Student: The target is a winged helix DNA-binding domain-containing protein.

Target sequence: MPELPELNPVIHGKLRLALLSLLSGVDEAEFTWLRSRTGSTDGNLGAQLMKLEEAGYVTVEKRFVQRKPQTLYRMTEAGRAALTEYVQALKQLLGGAIVS

Starting antibody Fv, with heavy (HC) and light (LC) chains each numbered sequentially: VH: EVQLVESGGGLVQPGGSLRLSCAASEITFENSLMRWVRQAPGKGLEWVSDILNSGNTNYADSVKGRFSISRDNSKNTMYLQMSDLRAEDTAVYYCARLKFKSNYVYEVWGQGTTVTVSS VL: DIQMTQSPASLSASVGDRVTISCQASQDVRKYLNWYQHKPGRAPKLLIFDSKRLQTGVPSRFSGSGSGTHFTLTISSLQPEDIATYYCLQVSSFPYTFGGGTKVEIK

Backbone model:
């Protein structure tokens, strides 16, 4: 039988996929913005972002804007490539049944 | 501090094969993007191949089907297996390791190894 | 494949001059364009990533701008150590492609 494509296990998770999708549409995002868009708890969101950071798909920057601390996340070159591969693998697995 | 050293270059006849190695001075390749870039004499830089953090590989059209990138994280070494070599593959080959952190890219390069494909 | 066209192919300028190098992509690459400095006998050096983000350790006289299909690298005050060939690299989609390079020399 033809071999089914592997889905990247770091990306193939509800919250991590959502995070990469959100980050693909912006230059950078605050932790609080990501929390509001995903509805996740602080602990779970932080843990999932750390998994993406450890994989090299996301970077974090801590800075101050108008004397307030901000934690900013960005998708890396490696993260963008991995998400593209994930989408291609998912399309192959689904056989093109899902239309835009 | 991580240093990369390429090796395996040399003179080879057209149609021949060569394996380039890129060795790191410290354990550093886990969850890194690795890259080969080449420069032919009198020409600009050309991207050759990446091996992604996932282990997936990508190649320039000019080498697809002839070159194979791989890595062995336990040996801190990346490889470029070159087959069916042609005169236009003559170049200096550079390896690089990229890690992404905060507002910058931790990018380390080797000094290059020369491949000459000549009859 | 995305073609990257750099201009000029070469330039000469005096120490202290403002130098601008442009890079044109045949397709939209969004912000995913890097600038490299390459000196003979040395490895390439990343200057700018994501079109305008300055890499650590790179002097602040270097800056990048642009998005989509047109990008520039600017050296606000050219120094003798900036003699090199400069390349743009799109990292938007595989295969990744370099521009043809711009050789910068001092008059």
């Amino acid at each position: 039988m033809p071999e089914l494509p592997e889905l990247n296990p770091v990306i193939h998770g509800k919250l991590r996929l959502a995070l990469l999708s959100l980050l693909s549409g912006v230059d950078e995002a605050e932790f609080t913005w990501l929390r509001s868009r995903t509805g996740s708890t602080d602990g779970n969101l932080g843990a999932q972002l750390m998994k993406l950071e450890e994989a090299g798909y996301v970077t974090v920057e801590k800075r101050f804007v108008q004397r307030k601390p901000q934690t900013l996340y960005r998708m890396t070159e490696a993260g963008r490539a991995a998400l593209t591969e994930y989408v291609q693998a998912l399309k192959q697995l689904l056989g093109g049944a899902i239309v835009s | 501090e991580v240093q990369l050293v390429e090796s395996g270059g040399g003179l080879v006849q057209p149609g021949g094969s060569l394996r380039l190695s890129c060795a790191a001075s410290e354990i550093t390749f886990e969850n890194s993007l690795m890259r080969w870039v080449r420069q032919a004499p009198g020409k600009g830089l050309e991207w050759v191949s990446d091996i992604l953090n996932s282990g997936n590989t990508n190649y320039a059209d000019s080498v697809k089907g002839r070159f194979s990138i791989s890595r062995d994280n336990s040996k801190n070494t990346m490889y470029l297996q070159m087959s069916d070599l042609r005169a236009e593959d003559t170049a200096v080959y550079y390896c690089a390791r990229l890690k992404f952190k905060s507002n910058y890219v931790y990018e380390v390069w080797g000094q290059g190894t020369t491949v000459t494909v000549s009859s | 494949d995305i073609q990257m066209t750099q201009s000029p192919a070469s330039l000469s300028a005096s120490v202290g001059d403002r130098v601008t190098i442009s890079c044109q992509a045949s397709q939209d690459v969004r912000k995913y364009l890097n600038w490299y400095q390459h000196k003979p006998g040395r490895a390439p050096k990343l200057l700018i990533f994501d079109s305008k983000r300055l890499q650590t350790g790179v002097p602040s006289r270097f800056s990048g701008s642009g998005s989509g299909t047109h990008f520039t690298l600017t050296i606000s005050s050219l120094q003798p150590e900036d003699i090199a060939t400069y390349y743009c690299l799109q990292v938007s989609s595989f295969p990744y492609t370099f521009g043809g390079g711009t050789k910068v020399e001092i008059k």

All structures and binding effects here are computed predictions and should not be taken as experimental measurements.

What does the first step, HC Phe100Tyr, do?

Tutor: HC Phe100, in CDR-H3, rests against target Thr76, Glu77 and Ala78. The variant underperforms the starting design in silico, so that design remains the parent. Tyrosine keeps those contacts and adds a hydrogen bond to Glu77, which may not repay the cost of taking its hydroxyl out of water.

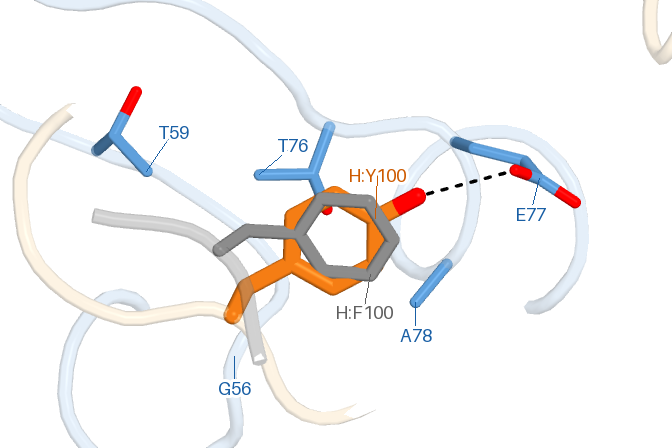
HC Phe100Tyr beside target Thr76, Glu77 and Ala78, with the old side chain gray, the new one orange and target residues blue. Each close-up shows one of several predicted models, with close polar atoms joined by dashes; the text counts only contacts that most of the models share.

Student: What about LC Arg53Phe?

Tutor: This CDR-L2 arginine forms a salt bridge with target Glu28 and lies against target Arg74, despite their like charges. The substitution is inferior by the score and is dropped. Phenylalanine loses the bridge and only grazes Arg74, so any relief from repulsion seems too small to compensate.

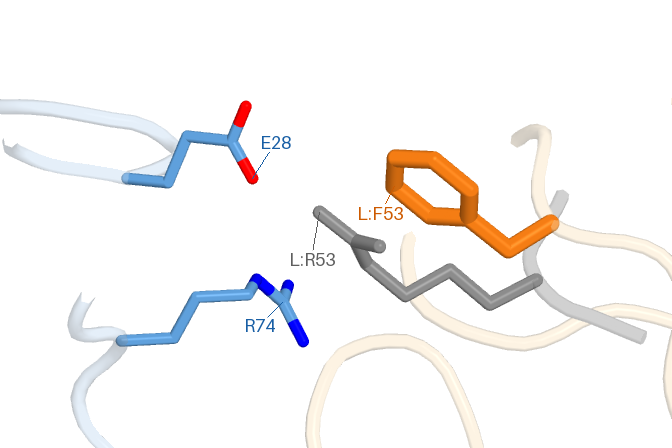
LC Arg53Phe with target Glu28 and Arg74.

Student: How does HC Arg35Ser fare?

Tutor: In the parent, this CDR-H1 arginine makes a salt bridge with target Glu77. Serine underperforms by a wide margin in silico, and no reliable binding pose emerges. It is too short to replace the bridge and has no charge, which probably leaves Glu77 facing the nearby HC Asp50 without a positive partner.

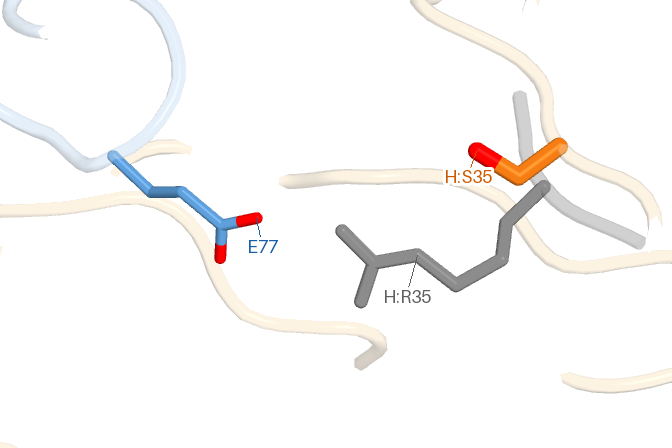
HC Arg35Ser laid onto the parent's pose, near target Glu77.

Student: And HC Phe100Ser?

Tutor: That removes the ring lying across target Thr76, Glu77 and Ala78. The result is far inferior by the score, and the antibody cannot be placed with confidence. A small polar side chain presumably leaves a gap where the ring covered the start of a target helix.

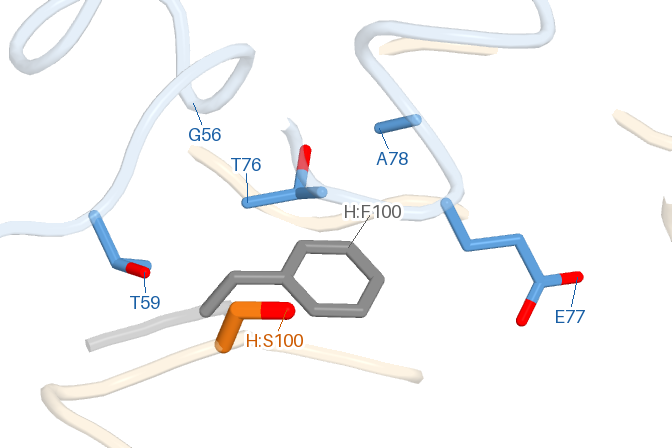
HC Phe100Ser with target Gly56, Thr59, Thr76, Glu77 and Ala78.

Student: What happens with LC Tyr32Arg?

Tutor: LC Tyr32, in CDR-L1, leans on target Arg80. In silico, the variant greatly underperforms the parent. Its pose is too uncertain to describe, but replacing an aromatic face with a positive charge beside Arg80 could turn favorable packing into repulsion.

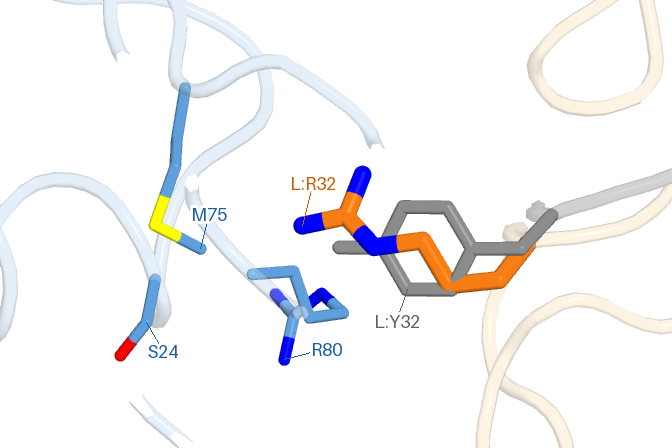
LC Tyr32Arg near target Ser24, Met75 and Arg80.

Student: What comes of HC Asn53Val?

Tutor: This CDR-H2 asparagine hydrogen-bonds to the backbone of target Ala55 and sits against target Tyr57. Valine outperforms it in silico, and this design becomes the parent.

The valine itself only brushes those two residues, but contacts shift elsewhere. LC Lys31 gains a hydrogen bond to the backbone of target Met75, LC Tyr32 meets target Glu77, and the LC Ser92 backbone bonds to target Arg80. Meanwhile, HC Asn31 loses its bond to the backbone of target Glu54, and HC Leu33 leaves target Ala78. Releasing a polar heavy-chain contact may let the light chain settle more closely.

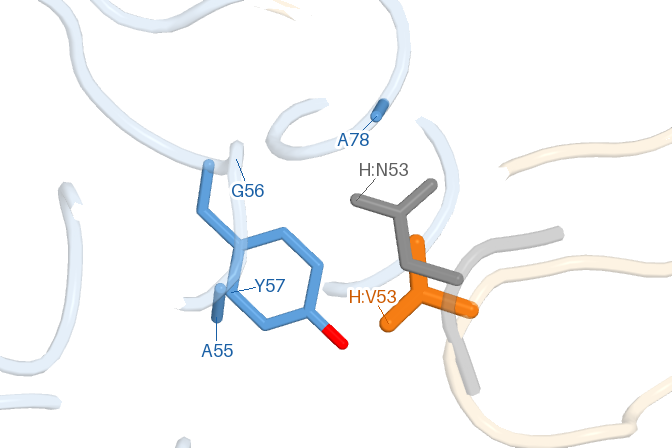
HC Asn53Val among target Ala55, Gly56, Tyr57 and Ala78.

Student: With HC Val53 carried forward, what does LC Arg53Tyr do?

Tutor: In this parent, LC Arg53 still lies against target Arg74, but its salt bridge is with target Glu61. By the score, tyrosine is far inferior. It keeps contact with Arg74 and hydrogen-bonds to target Glu28, which suggests that a neutral hydrogen bond cannot replace a positive charge near these two glutamates.

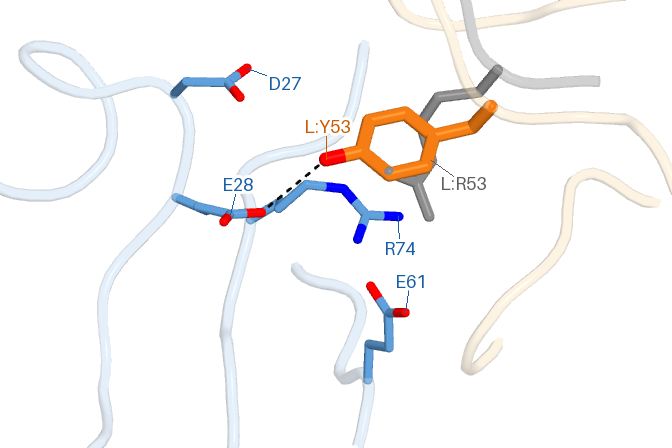
LC Arg53Tyr with target Asp27, Glu28, Glu61 and Arg74.

Student: How about LC Tyr32Glu?

Tutor: The tyrosine now touches both target Glu77 and Arg80. Glutamate underperforms heavily in silico and yields no dependable pose. Although it could in principle pair with Arg80, it removes the ring and brings a negative charge near Glu77, and either might hurt.

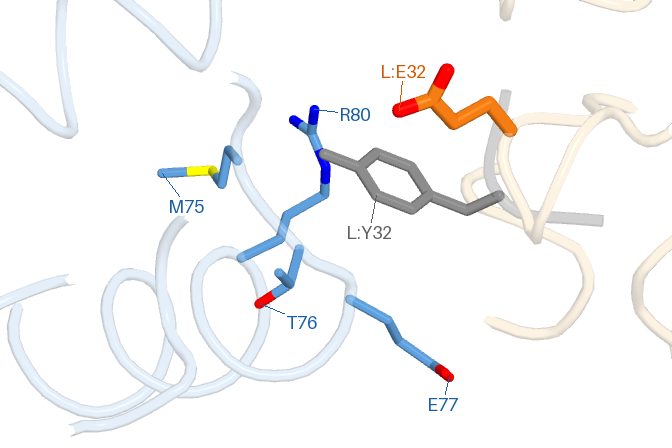
LC Tyr32Glu beside target Met75, Thr76, Glu77 and Arg80.

Student: The next step is LC Tyr96Trp. How does it compare?

Tutor: LC Tyr96, in CDR-L3, hydrogen-bonds to target Arg80. The variant is far inferior to the parent by the score, with its placement unresolved. Tryptophan lacks the hydroxyl that can accept that bond, and its larger ring may also crowd the interface.

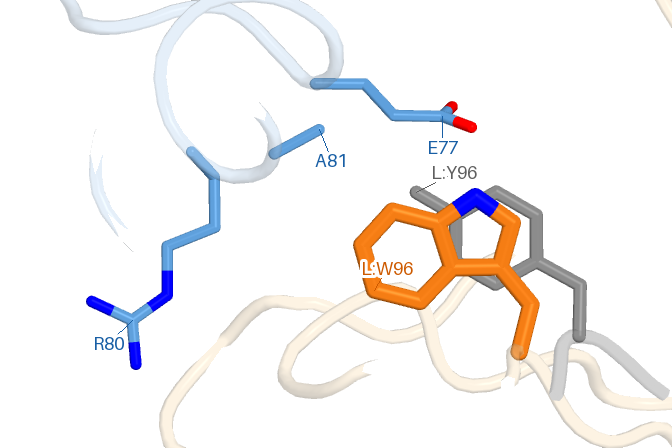
LC Tyr96Trp near target Glu77, Arg80 and Ala81.

Student: What does HC Phe100Ile give?

Tutor: The parent's phenylalanine still covers target Thr76, Glu77 and Ala78. Isoleucine underperforms it severely in silico, and no trustworthy pose is found. Hydrophobicity alone seems insufficient, perhaps because a branched side chain cannot match the reach and flat surface of the ring.

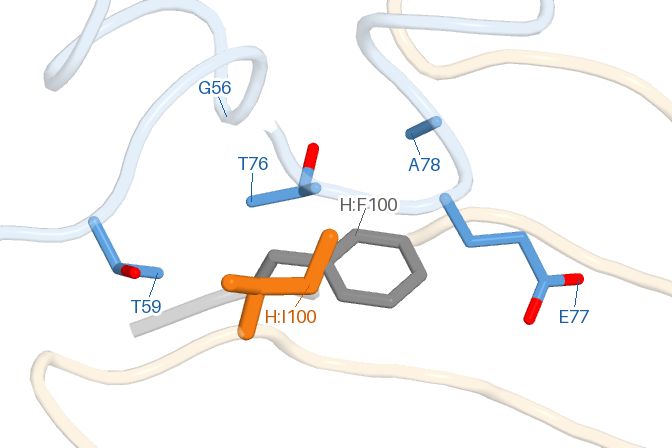
HC Phe100Ile with target Gly56, Thr59, Thr76, Glu77 and Ala78.

Student: And LC Val91Arg?

Tutor: This CDR-L3 valine nestles against target Glu77 while its backbone hydrogen-bonds to target Arg80. Arginine proves far inferior by the score, leaving the binding geometry uncertain. A salt bridge to Glu77 is conceivable, but there is probably too little room, and target Arg80 and HC Arg35 already put positive charge nearby.

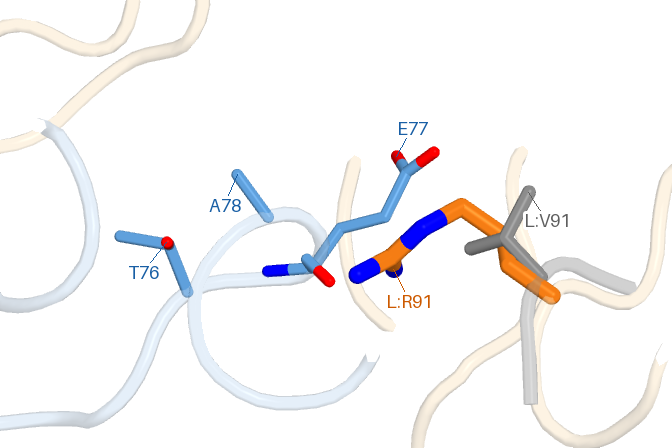
LC Val91Arg laid onto the parent's pose, with target Thr76, Glu77 and Ala78.

Student: What is the effect of HC Leu52Lys?

Tutor: HC Leu52, in CDR-H2, contacts target Ala81 and Glu85 along one face of a helix. The substitution underperforms in silico. Lysine forms a salt bridge with Glu85 but gives up the packing on Ala81. A charge pair that competes with water may be worth less than that nonpolar fit.

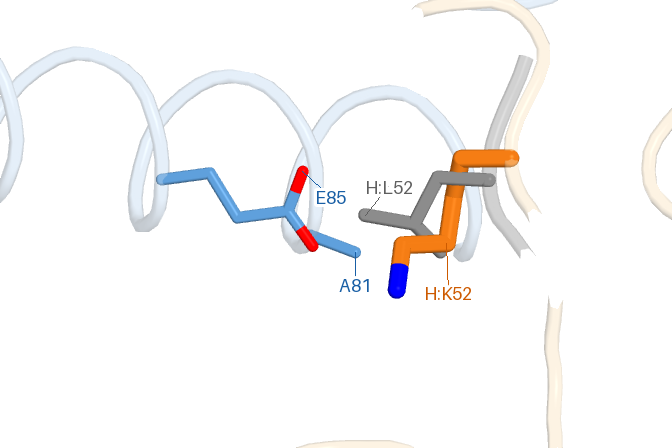
HC Leu52Lys beside target Ala81 and Glu85.

Student: How does LC Arg53Trp turn out?

Tutor: The arginine being replaced pairs with target Glu61 and lies along target Arg74. Tryptophan is inferior by the score, by a large margin, and has no convincing pose. As with phenylalanine and tyrosine here, the lost positive charge is a likely cause, and bulk may add to it.

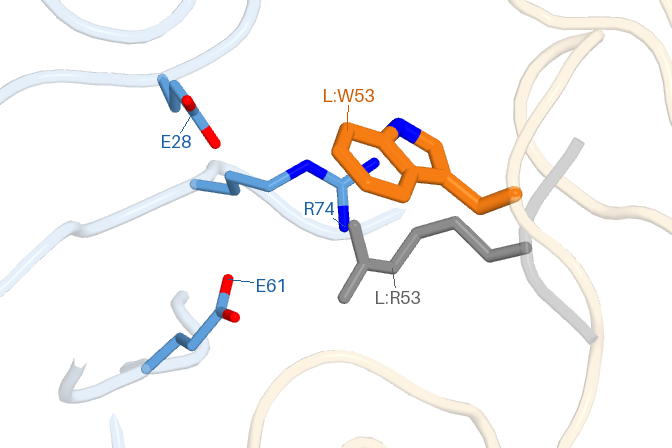
LC Arg53Trp with target Glu28, Glu61 and Arg74.

Student: What about LC Tyr32Met?

Tutor: This exchanges the ring against target Glu77 and Arg80 for a flexible, uncharged chain. It strongly underperforms the parent in silico, and its contacts cannot be assigned reliably. Since methionine brings no charge conflict, the result points to the ring itself as important.

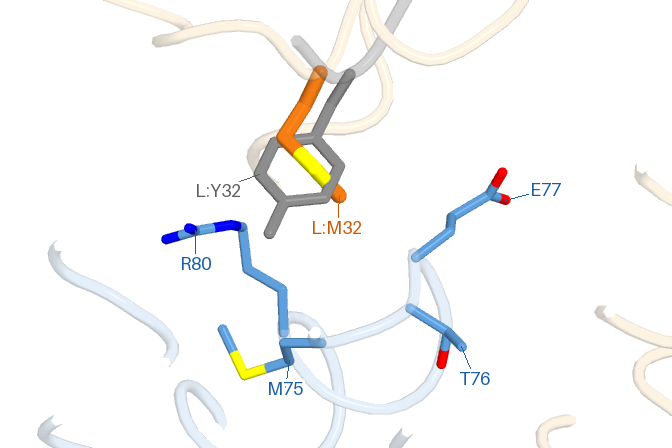
LC Tyr32Met near target Met75, Thr76, Glu77 and Arg80.

Student: Where does HC Ser102Val land?

Tutor: In the current parent, this CDR-H3 serine only skims target Glu53, Thr59, Val60 and Arg74. Valine is inferior by the score, so serine stays. The new side chain does make contact with target Val60, and the contacts alone do not explain the decline.

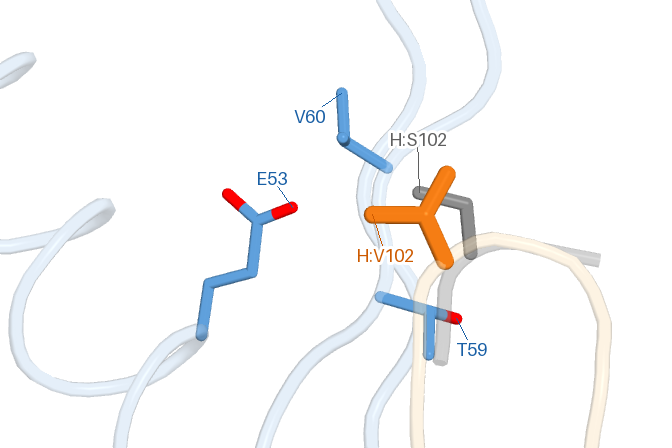
HC Ser102Val with target Glu53, Thr59 and Val60.

Student: What happens with LC Tyr32Phe?

Tutor: The tyrosine against target Glu77 and Arg80 loses its hydroxyl. This variant is superior by the score and becomes the parent. Phenylalanine retains both contacts and adds one with target Met75. It preserves the aromatic face that arginine, glutamate and methionine lack, and shedding the hydroxyl may allow a closer fit.

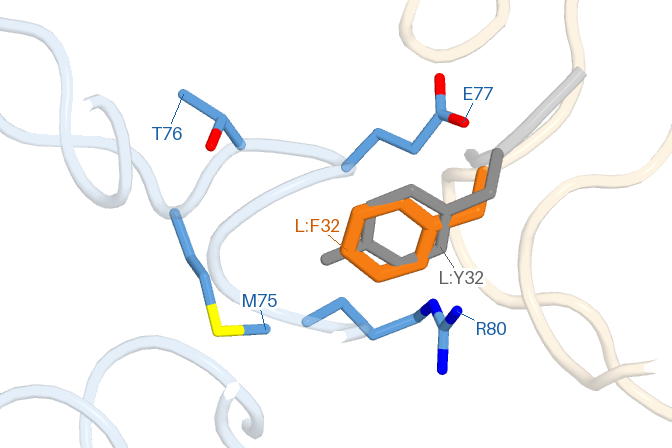
LC Tyr32Phe beside target Met75, Thr76, Glu77 and Arg80.

Student: With HC Val53 and LC Phe32 in place, what does LC Ser92Tyr do?

Tutor: This CDR-L3 serine hydrogen-bonds to target Arg80 through its backbone. In silico the variant is about level with the parent, which is retained. Tyrosine keeps the bond and also lies against Arg80. Elsewhere, HC Asn58 gains a hydrogen bond to target Glu85, and LC Arg53 a salt bridge to target Glu61. However, HC Phe100 loses contact with target Gly56, and LC Val91 and Tyr96 lose their bonds to Arg80. The gains and losses plausibly cancel.

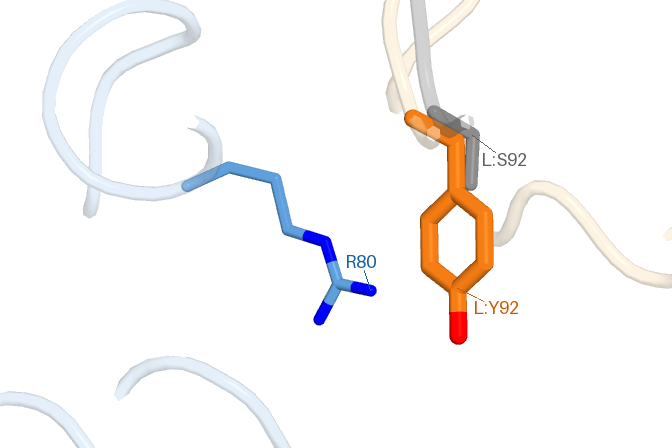
LC Ser92Tyr with target Arg80.

Student: Which design is best overall?

Tutor: The one carrying HC Asn53Val and LC Tyr32Phe. It far outperforms the starting design in silico, although its interface is predicted with only moderate confidence.

Final sequence: VH: EVQLVESGGGLVQPGGSLRLSCAASEITFENSLMRWVRQAPGKGLEWVSDILVSGNTNYADSVKGRFSISRDNSKNTMYLQMSDLRAEDTAVYYCARLKFKSNYVYEVWGQGTTVTVSS VL: DIQMTQSPASLSASVGDRVTISCQASQDVRKFLNWYQHKPGRAPKLLIFDSKRLQTGVPSRFSGSGSGTHFTLTISSLQPEDIATYYCLQVSSFPYTFGGGTKVEIK

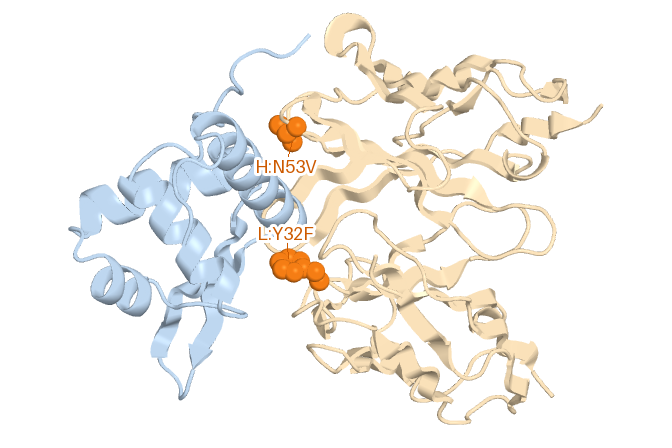
The whole final complex, with the target pale blue, the binder pale orange, and the side chains from HC Asn53Val and LC Tyr32Phe as orange spheres.

Student: So what does this target want from a binder?

Tutor: The predictions favor a close fit around target Glu77 and Arg80. Glu77 takes a positive partner, HC Arg35, and packing from LC Val91, HC Phe100 and LC Phe32. At both of those aromatic positions, phenylalanine is preferred to every alternative tried, including tyrosine. Arg80 lies against LC Phe32 and hydrogen-bonds to LC Tyr96 and the backbones of LC Val91 and Ser92.

Farther out, the predictions favor arginine at LC 53 near target Glu28 and Glu61, and leucine at HC 52 against target Ala81. They also prefer serine to valine at HC 102, and valine to asparagine at HC 53, where the benefit appears indirect.

They disfavor removing either phenyl ring, trading away the salt-bridging arginines, adding charge at LC 32, LC 91 or HC 52, and enlarging LC Tyr96 to tryptophan. An added hydrogen bond or salt bridge does not by itself improve predicted binding, so weigh each against the contacts it displaces.